Nanobody mutants against an actinomycete acyl-CoA thioesterase

The target is an acyl-CoA thioesterase from Actinomycetes, and the binder is a nanobody.

Target sequence, numbered from its first residue: MTTPVYHYRHLVTFDETNLVGNVYFAHYLHWQGHCRERFLLDHAPGVLKAVQSGELALVTVSCAMDYYAESFGLDVIDVGMTLRGKGANRVEMDFQFCRDDVTVAIGRQTVACMRRDGDRTVPVSVPEELARAVEMFAP

Starting nanobody, numbered the same way and the first parent sequence: QVQLQESGGGLVQAGGSLRLSCKASGITVSSNTMTWYRQAPGKERELVALIDIDGSTQTVDSVKGRFTISRDNVQNTVYLEMNNLKPEDTAVYYCNALSWSLSLMYWGQGTQVTVSS

Computed backbone of the complex, before any changes:
């Protein structure tokens, strides 16, 4: 049985590194965001338009990283993402970060689907377009 | 054609041990990141431990010190040694191989582990 992995390749730039040459830990969270946004563009463009118009909000509920090895400027990091539904209104993303087929970090992010209701935001079900894309890349 | 076949699951008392095996064919365990996942009833599938091509291993905090992943390159088999098992370790355990070149994961059929109190 096989399932696809959403694959984002990132070239580490020098501005992402500390004085001693390793990647500053926070940039991995930026790479989670980059991967998520590319996924939305590729597989849920209608959801992305709804976010841009203010009709929908994807609110980051949590994110986490575990670090195993250093990365350095000019490294190419393979970022693999899989997704799953978490209850009716949330999507959880799992990330694996690899350099040369060695895992340097893993991560997780949870987003909640919300909409505007007057002056409030209220939870809404994951939109069908996004739910289908999530199922495509579910482990 | 890639196939992953898990074995070694079963019923065990809390505090006991099991060793899971994942026999691979059509893919080489030393040339791919190999991972054990588990899925408890009513929960999402979660990563437990992985072994990379250089032989380095990682385990999640909830099982660190209790579970050990290893492989036998001659038998093309990955193992999960599970010690000091707890009822919360009850799950179906899946073997997984990640292919970066194909941007996909291969999955076994799973093996049930049940830990009674």
């Amino acid at each position: 049985m096989t399932t696809p992995v959403y694959h984002y390749r990132h070239l580490v730039t020098f501005d992402e590194t500390n004085l001693v040459g390793n990647v500053y830990f926070a940039h991995y969270l930026h790479w989670q965001g980059h991967c998520r946004e590319r996924f939305l563009l590729d597989h849920a463009p209608g959801v992305l338009k709804a976010v841009q118009s203010g009709e929908l909000a994807l609110v980051t509920v949590s994110c986490a990283m575990d670090y195993y090895a250093e990365s350095f400027g000019l490294d190419v990091i393979d970022v693999g993402m899989t997704l799953r539904g978490k209850g009716a209104n949330r999507v959880e993303m799992d990330f694996q970060f690899c350099r040369d087929d060695v895992t340097v970090a893993i991560g997780r992010q949870t987003v909640a689907c919300m909409r505007r209701d007057g002056d409030r935001t209220v939870p809404v079900s994951v939109p069908e377009e996004l739910a289908r894309a999530v199922e495509m890349f579910a482990p | 054609q890639v196939q992953l076949q898990e074995s070694g699951g079963g019923l065990v008392q809390a505090g006991g041990s099991l060793r899971l095996s994942c026999k691979a064919s059509g893919i080489t365990v030393s040339s791919n990141t190999m991972t054990w996942y588990r899925q408890a009833p009513g929960k999402e599938r979660e990563l437990v431990a992985l072994i990379d091509i250089d032989g380095s291993t990682q385990t999640v905090d909830s099982v660190k010190g209790r579970f050990t992943i290893s492989r036998d390159n001659v038998q093309n088999t990955v193992y999960l040694e599970m010690n000091n098992l707890k009822p919360e370790d009850t799950a179906v355990y899946y073997c997984n191989a990640l292919s970066w070149s194909l941007s996909l994961m291969y999955w076994g059929q799973g093996t049930q582990v049940t830990v009674s109190s």

Every structure and binding outcome below was computed, with binding judged from predicted interface scores; none of it has been measured.

What happens to binding when a CDR3 methionine becomes a glutamine of similar length, in the mutant M105Q?

Prediction: computed binding goes down by a large margin, so the parent sequence stays as it is. In the parent, M105 lies against target residues V5 and T82, and its backbone hydrogen-bonds with the backbone of T3. Q105 keeps the backbone bond and the contact with V5 but loses T82. A likely reason is polarity: glutamine's amide suits the side of V5 less well than methionine's greasy chain.

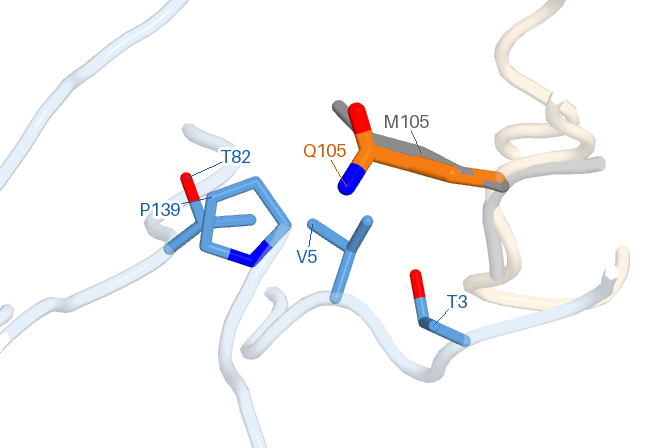
M105Q, with the old side chain in gray, the new one in orange and target residues T3, V5, T82 and P139 in blue. Each close-up shows one of several predicted models, with close polar atoms joined by dashes; only those that persist from model to model count as bonds in the text.

Suppose three positions change together, two in CDR2 and one in CDR3: I53L + S56M + W100Q. Does the mutant hold its place?

Prediction: it is far inferior by the score, and the parent sequence is kept. The model no longer settles on a reliable placement for any of the three new side chains. Before the change, W100 covers H7, D78, V79, G80 and C98 of the target, I53 touches D101, and S56 only grazes V102. Replacing a broad aromatic ring with a slim polar chain plausibly costs the most contact, but the three mutations are not separated here.

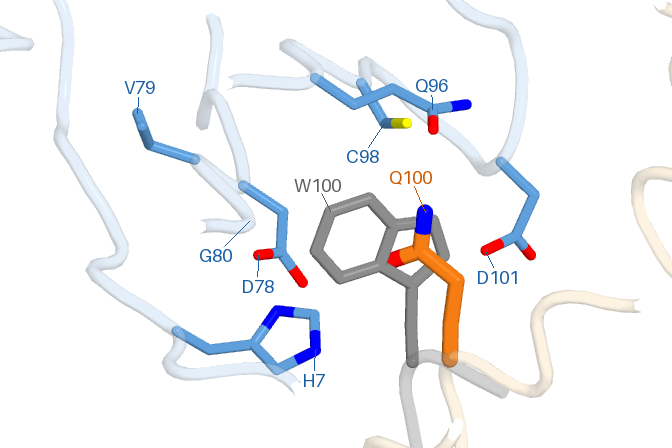
W100Q, shown with target residues H7, D78, V79, G80, Q96, C98 and D101.

Now consider two neighbors in CDR2. What does D52N + I53R do, trading an acid for its neutral amide and an oily side chain for a positive one?

Prediction: predicted binding is improved, and this mutant becomes the parent sequence. N52 keeps the hydrogen bonds D52 made to T103, one to its side chain and one to its backbone, and still touches V102. R53 stays against D101, as I53 did, and adds a salt bridge to it. Opposite charges attract, which probably helps, though the pair was scored together. In CDR3, L98 now also reaches Q96 and L104 reaches P4.

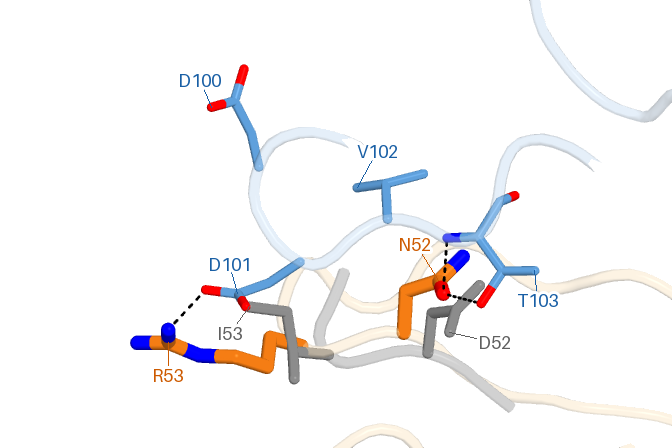
D52N + I53R, shown with target residues D100, D101, V102 and T103.

The next CDR2 position also holds an acid. How does the single mutation D54N change the outcome?

Prediction: computed binding goes up, and N54 is carried forward. D54 makes only slight contact with V102, whereas N54 rests against D101; elsewhere, L104 gains contact with T2. Asparagine has nearly the size of aspartate but no charge. Less repulsion from the acidic D101 may contribute, but that is a tentative inference, and the contacts alone do not prove it.

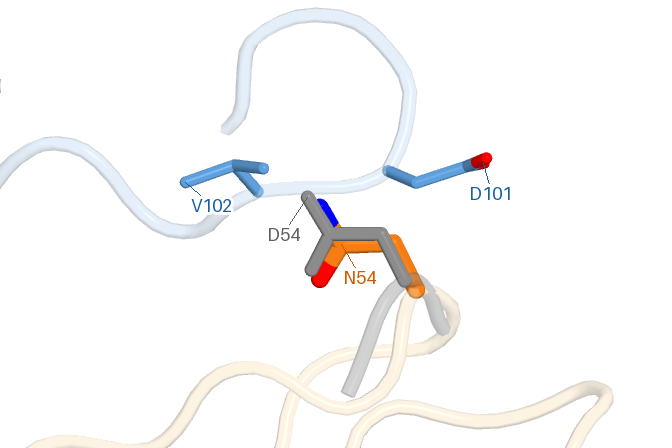
D54N, shown with target residues D101 and V102.

What if one CDR2 side chain is lengthened and a small CDR3 residue is replaced by a long, charged one, as in N52Q + S103R?

Prediction: this mutant is inferior by a wide margin, so the parent sequence does not change. Q52 keeps its hydrogen bond to the backbone of T103 but loses the one to the T103 side chain. S103 had hydrogen-bonded to H7; R103 only lies against it, although the backbone pairing with V5 survives. Several neighboring contacts also go, including one between L50 and T103. The lost polar bonds are a reasonable explanation, but the blame cannot be divided between the two mutations.

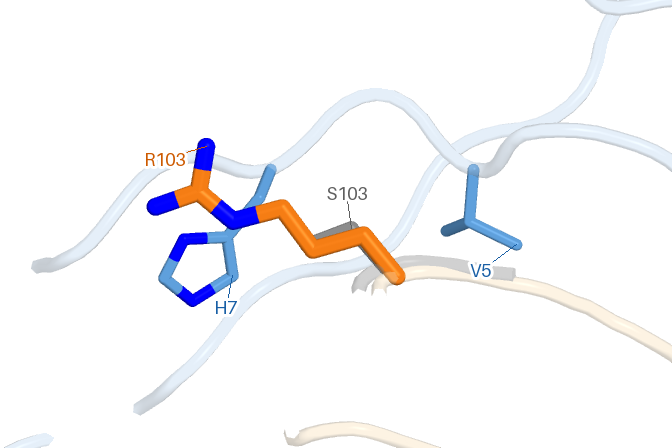
S103R, shown with target residues V5 and H7.

Can CDR2 take an acid at 52 and an oily residue at 53 again, now beside N54 and with a histidine at 58? The mutant is N52D + R53I + Q58H.

Prediction: predicted binding is reduced, and the parent sequence remains. D52 still touches V102 but makes neither of N52's hydrogen bonds to T103. I53 touches D101 without the salt bridge or backbone hydrogen bond that R53 made there. H58 meets Y68, just as Q58 did. The loss of polar and charged partners probably matters more than the position 58 change, though the score covers all three.

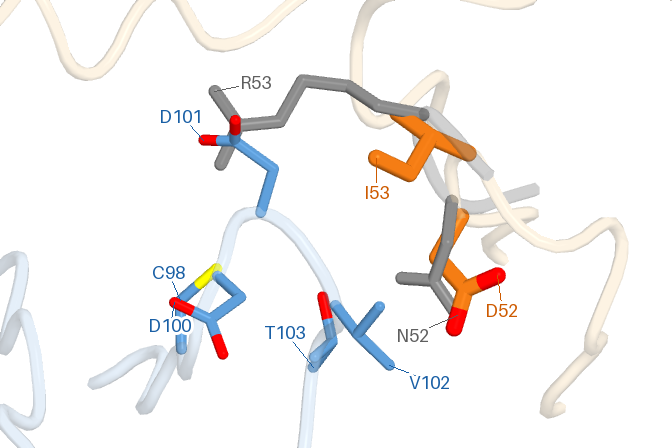
N52D + R53I, shown with target residues C98, D100, D101, V102 and T103.

Back to position 54 alone: how does a greasy side chain fare there, in N54L?

Prediction: computed binding falls sharply, and N54 stays. The leucine turns from D101 to V102. Nearby, N52 loses both hydrogen bonds to T103, and R53 loses its backbone pairing with D101. Leucine cannot hydrogen-bond through its side chain, so it is probably a poor fit for this polar stretch. Since this is a single mutation, the drop belongs to it.

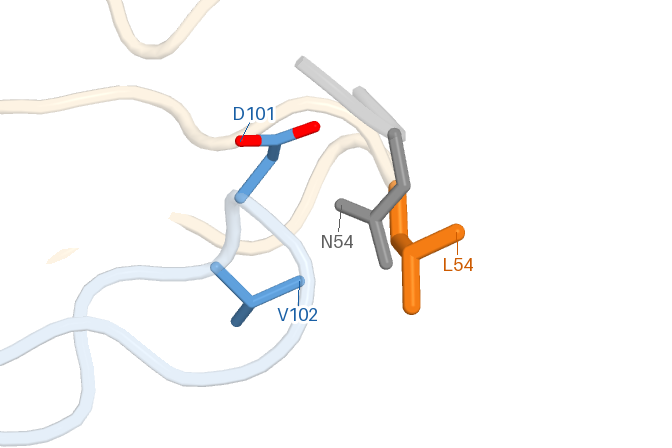
N54L, shown with target residues D101 and V102.

What follows from trimming a CDR2 side chain to a methyl group and putting a proline into CDR3, as in N52A + L98P?

Prediction: the mutant is far inferior by the score, and the parent sequence is retained. Neither new residue gets a dependable placement. In the parent, N52 hydrogen-bonds to T103 and touches V102, while L98 lies against Q96. Alanine has no polar group with which to replace those bonds, and proline is stiff enough to disturb a loop; either could contribute.

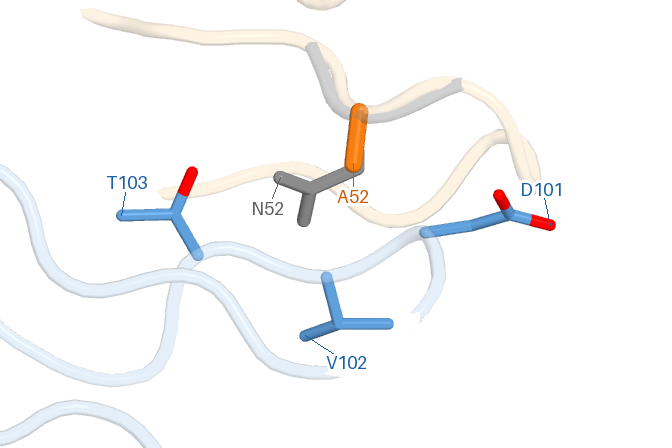
N52A, laid onto the earlier design's pose, with target residues D101, V102 and T103.

Next, one mutation in each CDR: N32A + Q58H + L102R. Two of these positions, 32 and 102, have no steady contact with the target. Does the combination matter?

Prediction: predicted binding is improved, and all three mutations join the parent sequence. H58 keeps Q58's contact with Y68, while A32 and R102 still touch nothing steadily. L98 gains V5, but Y37 gives up a hydrogen bond to Q96. Histidine's aromatic ring may suit the tyrosine, yet the contacts do not show which mutation brings the gain.

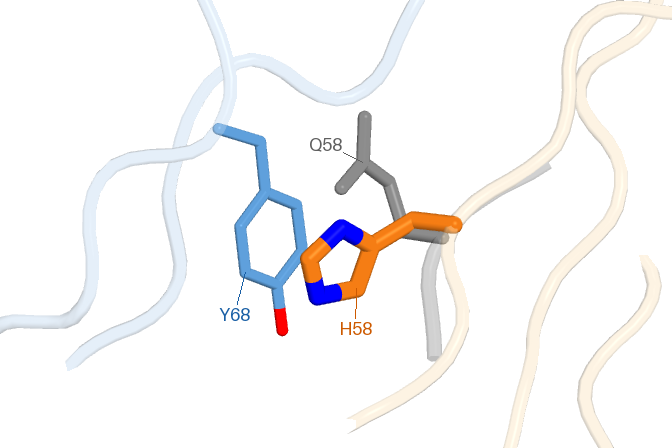
Q58H, shown with target residue Y68.

What does a CDR1 threonine-to-asparagine change do alongside a shorter residue at CDR3 position 105, in T33N + M105T?

Prediction: computed binding goes down by a large amount, so neither mutation is kept. N33 gains a hydrogen bond to T103, but N52 loses its own bond to the T103 side chain. T105 keeps the backbone pairing with T3 and touches V5, yet no longer reaches T82. Threonine is shorter and more polar than methionine, which may leave this spot underfilled, though T33N could share the blame.

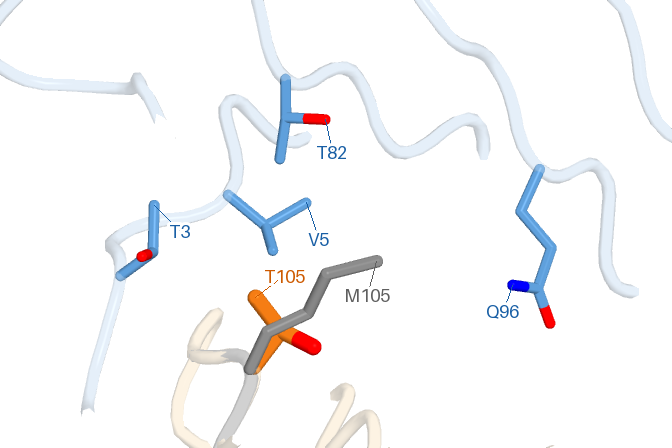
M105T, shown with target residues T3, V5, T82 and Q96.

Does an aromatic ring work in place of the CDR2 arginine, with a tyrosine in CDR3 also losing its hydroxyl? The mutant is R53F + Y106F.

Prediction: it is far inferior by the score, and the parent sequence stands. F53 still touches D101 but loses both the salt bridge and the backbone pairing, and N52 drops its bond to the T103 side chain. F106 rests on T2 as Y106 did. Phenylalanine has no charge to offer an acid, which probably counts against it, but the two mutations were not scored apart.

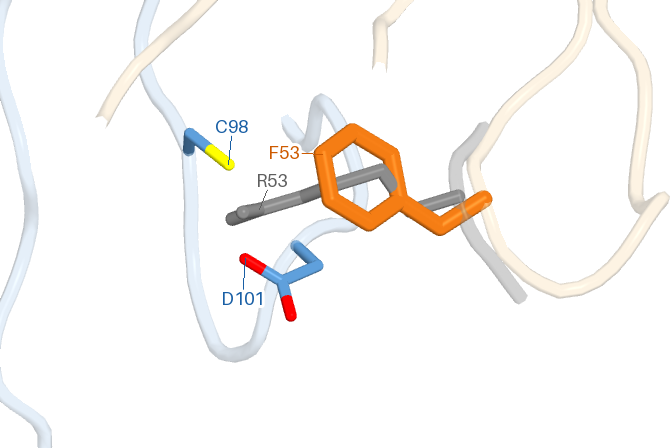
R53F, shown with target residues C98 and D101.

With the other mutations now in place, what does returning the acid at position 54 do, in N54D?

Prediction: predicted binding is essentially unchanged, and the parent sequence keeps N54. Both side chains make only slight contact with D101 and V102. The earlier gain from D54N therefore seems to depend on the surrounding sequence, and the contacts do not explain the difference.

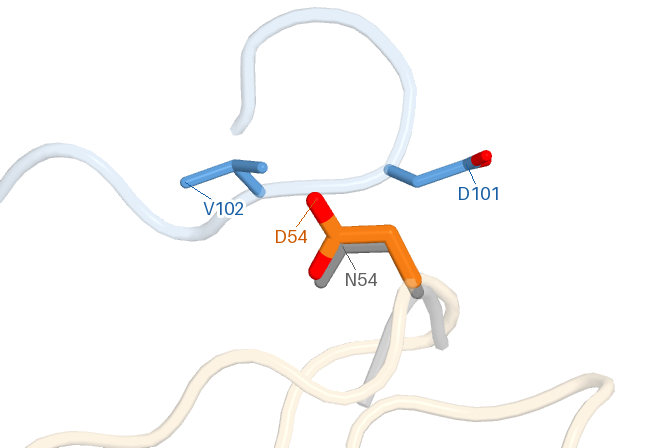
N54D, shown with target residues D101 and V102.

How does the interface respond to H58L + W100R + S103V, one mutation in CDR2 and two in CDR3?

Prediction: computed binding drops steeply, and the parent sequence is unchanged. L58 still touches Y68. R100, however, keeps no steady contact in place of W100's broad coverage of H7, D78, V79, G80, Q96 and C98, and V103 cannot make S103's hydrogen bond to H7. R102 picks up new contacts with H7, C98 and T103, without rescuing the score. Losing the large aromatic surface is the likeliest cause, though not an isolated one.

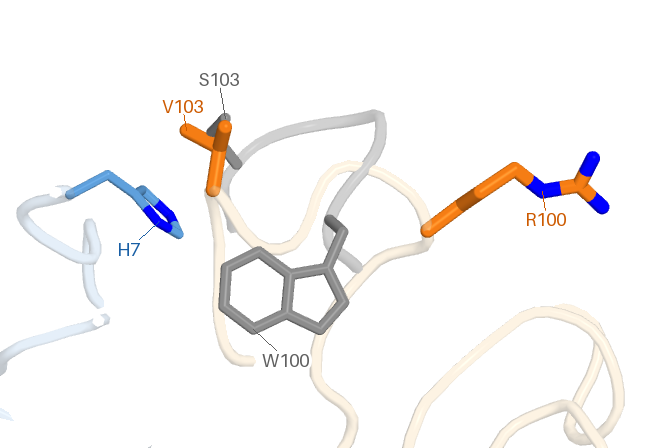
W100R + S103V, with the old binder laid onto the new pose and target residue H7 drawn.

Would a smaller aromatic residue do at position 100, with an amide at 103? This mutant is W100Y + S103N.

Prediction: it is much inferior to the parent sequence, which is kept. Y100 still covers H7, D78, G80 and C98 and gains a hydrogen bond to the backbone of Q96, but it loses V79. N103 touches H7 without the hydrogen bond S103 made. Tyrosine's smaller ring may not fill the tryptophan's place, although N103 may also cost something.

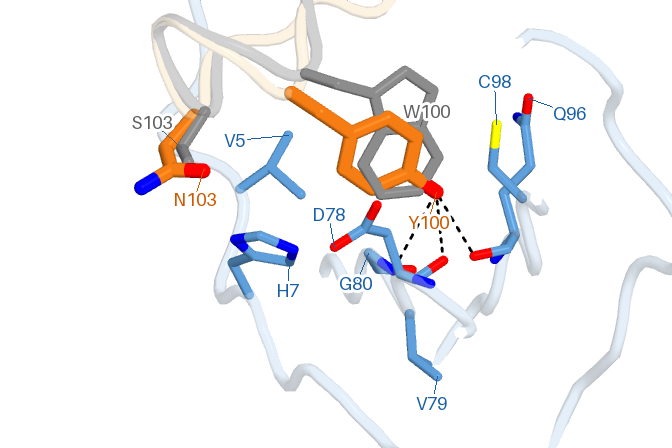
W100Y + S103N, shown with target residues V5, H7, D78, V79, G80, Q96 and C98.

And if position 100 carries a plain aromatic ring, 103 a bulky one and 106 loses its hydroxyl, in W100F + S103Y + Y106F?

Prediction: predicted binding is greatly reduced, and none of the three is adopted. F100 keeps most of the tryptophan's neighbors but not Q96. Y103 touches H7 without hydrogen-bonding to it, while F106 still meets T2. Farther off, R53 loses its salt bridge with D101. The smaller ring and the missing H7 bond both plausibly hurt; the score cannot split them.

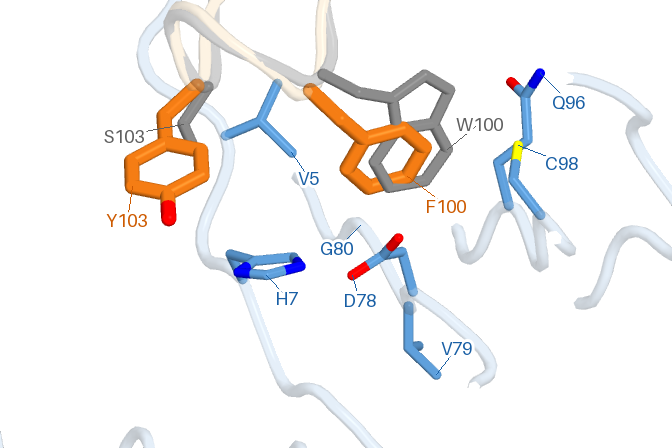
W100F + S103Y, shown with target residues V5, H7, D78, V79, G80, Q96 and C98.

Finally, what does a small, neutral, polar residue do at position 53, tested alone as R53T?

Prediction: computed binding goes down, clearly but not drastically, and R53 stays. T53 still touches D101 but has neither the salt bridge nor the backbone pairing. N52 also loses its bond to the T103 side chain, and L98 its contact with V5. Threonine carries no positive charge to match the acid, the simplest reason for the loss.

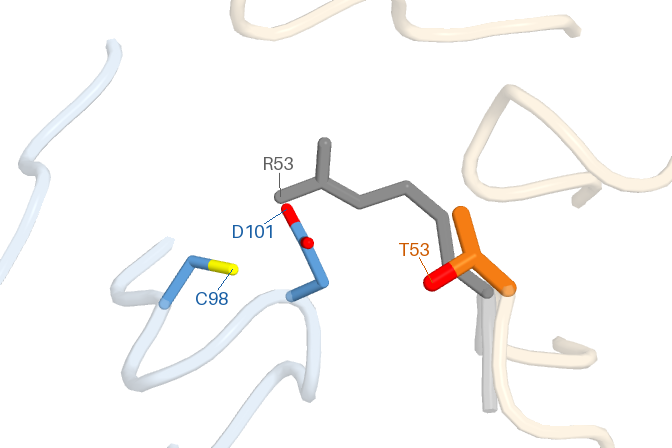
R53T, shown with target residues C98 and D101.

The best mutant overall is the parent sequence that emerged from N32A + Q58H + L102R. It differs from the start by N32A, D52N, I53R, D54N, Q58H and L102R, and its predicted binding is far superior to the start's.

Final nanobody: QVQLQESGGGLVQAGGSLRLSCKASGITVSSATMTWYRQAPGKERELVALINRNGSTHTVDSVKGRFTISRDNVQNTVYLEMNNLKPEDTAVYYCNALSWSRSLMYWGQGTQVTVSS

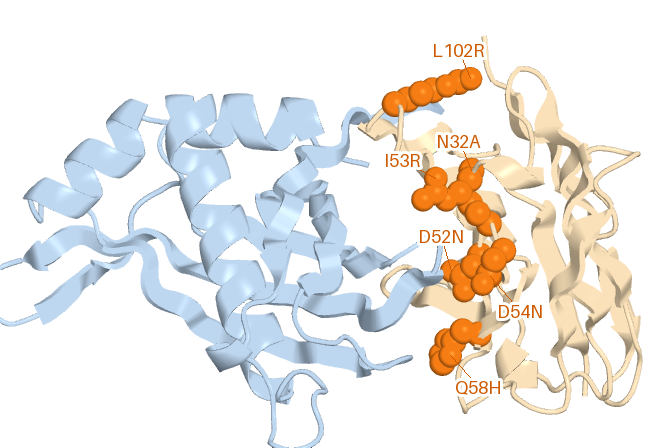
The whole final complex, with the target in pale blue, the binder in pale orange and the side chains that differ from the start as orange spheres.

What does this target want from a binder? The predictions favor a large aromatic side chain at binder position 100, and tryptophan above all: glutamine, arginine, tyrosine and phenylalanine all scored far lower there, though always alongside other mutations. At 105 they favor the greasy methionine, which reaches V5 and T82; glutamine alone was costly, and threonine fared badly in a pair. At 103, a small serine that hydrogen-bonds to H7 looks best, since arginine, valine, asparagine and tyrosine all lost that bond in mutants that scored much worse.

In CDR2, position 53 calls for a positive charge facing D101. The single mutation to threonine supports this, and the mutants with isoleucine or phenylalanine agree. Position 52 favors asparagine, which bonds to T103, although its replacements were never tested alone. Position 54 should stay polar: leucine is clearly harmful, while asparagine and aspartate score alike in the final background. Histidine at 58 is acceptable against Y68, but its own share of the gain is unknown.

Some contacts were never tested by mutation, including E44 with the basic residues R84, K86 and R108, and W107 with M1 and P139. Keeping them is the cautious choice. The main things to avoid are shrinking the tryptophan, placing oily residues beside D101, and giving up the hydrogen bonds to H7 and T103.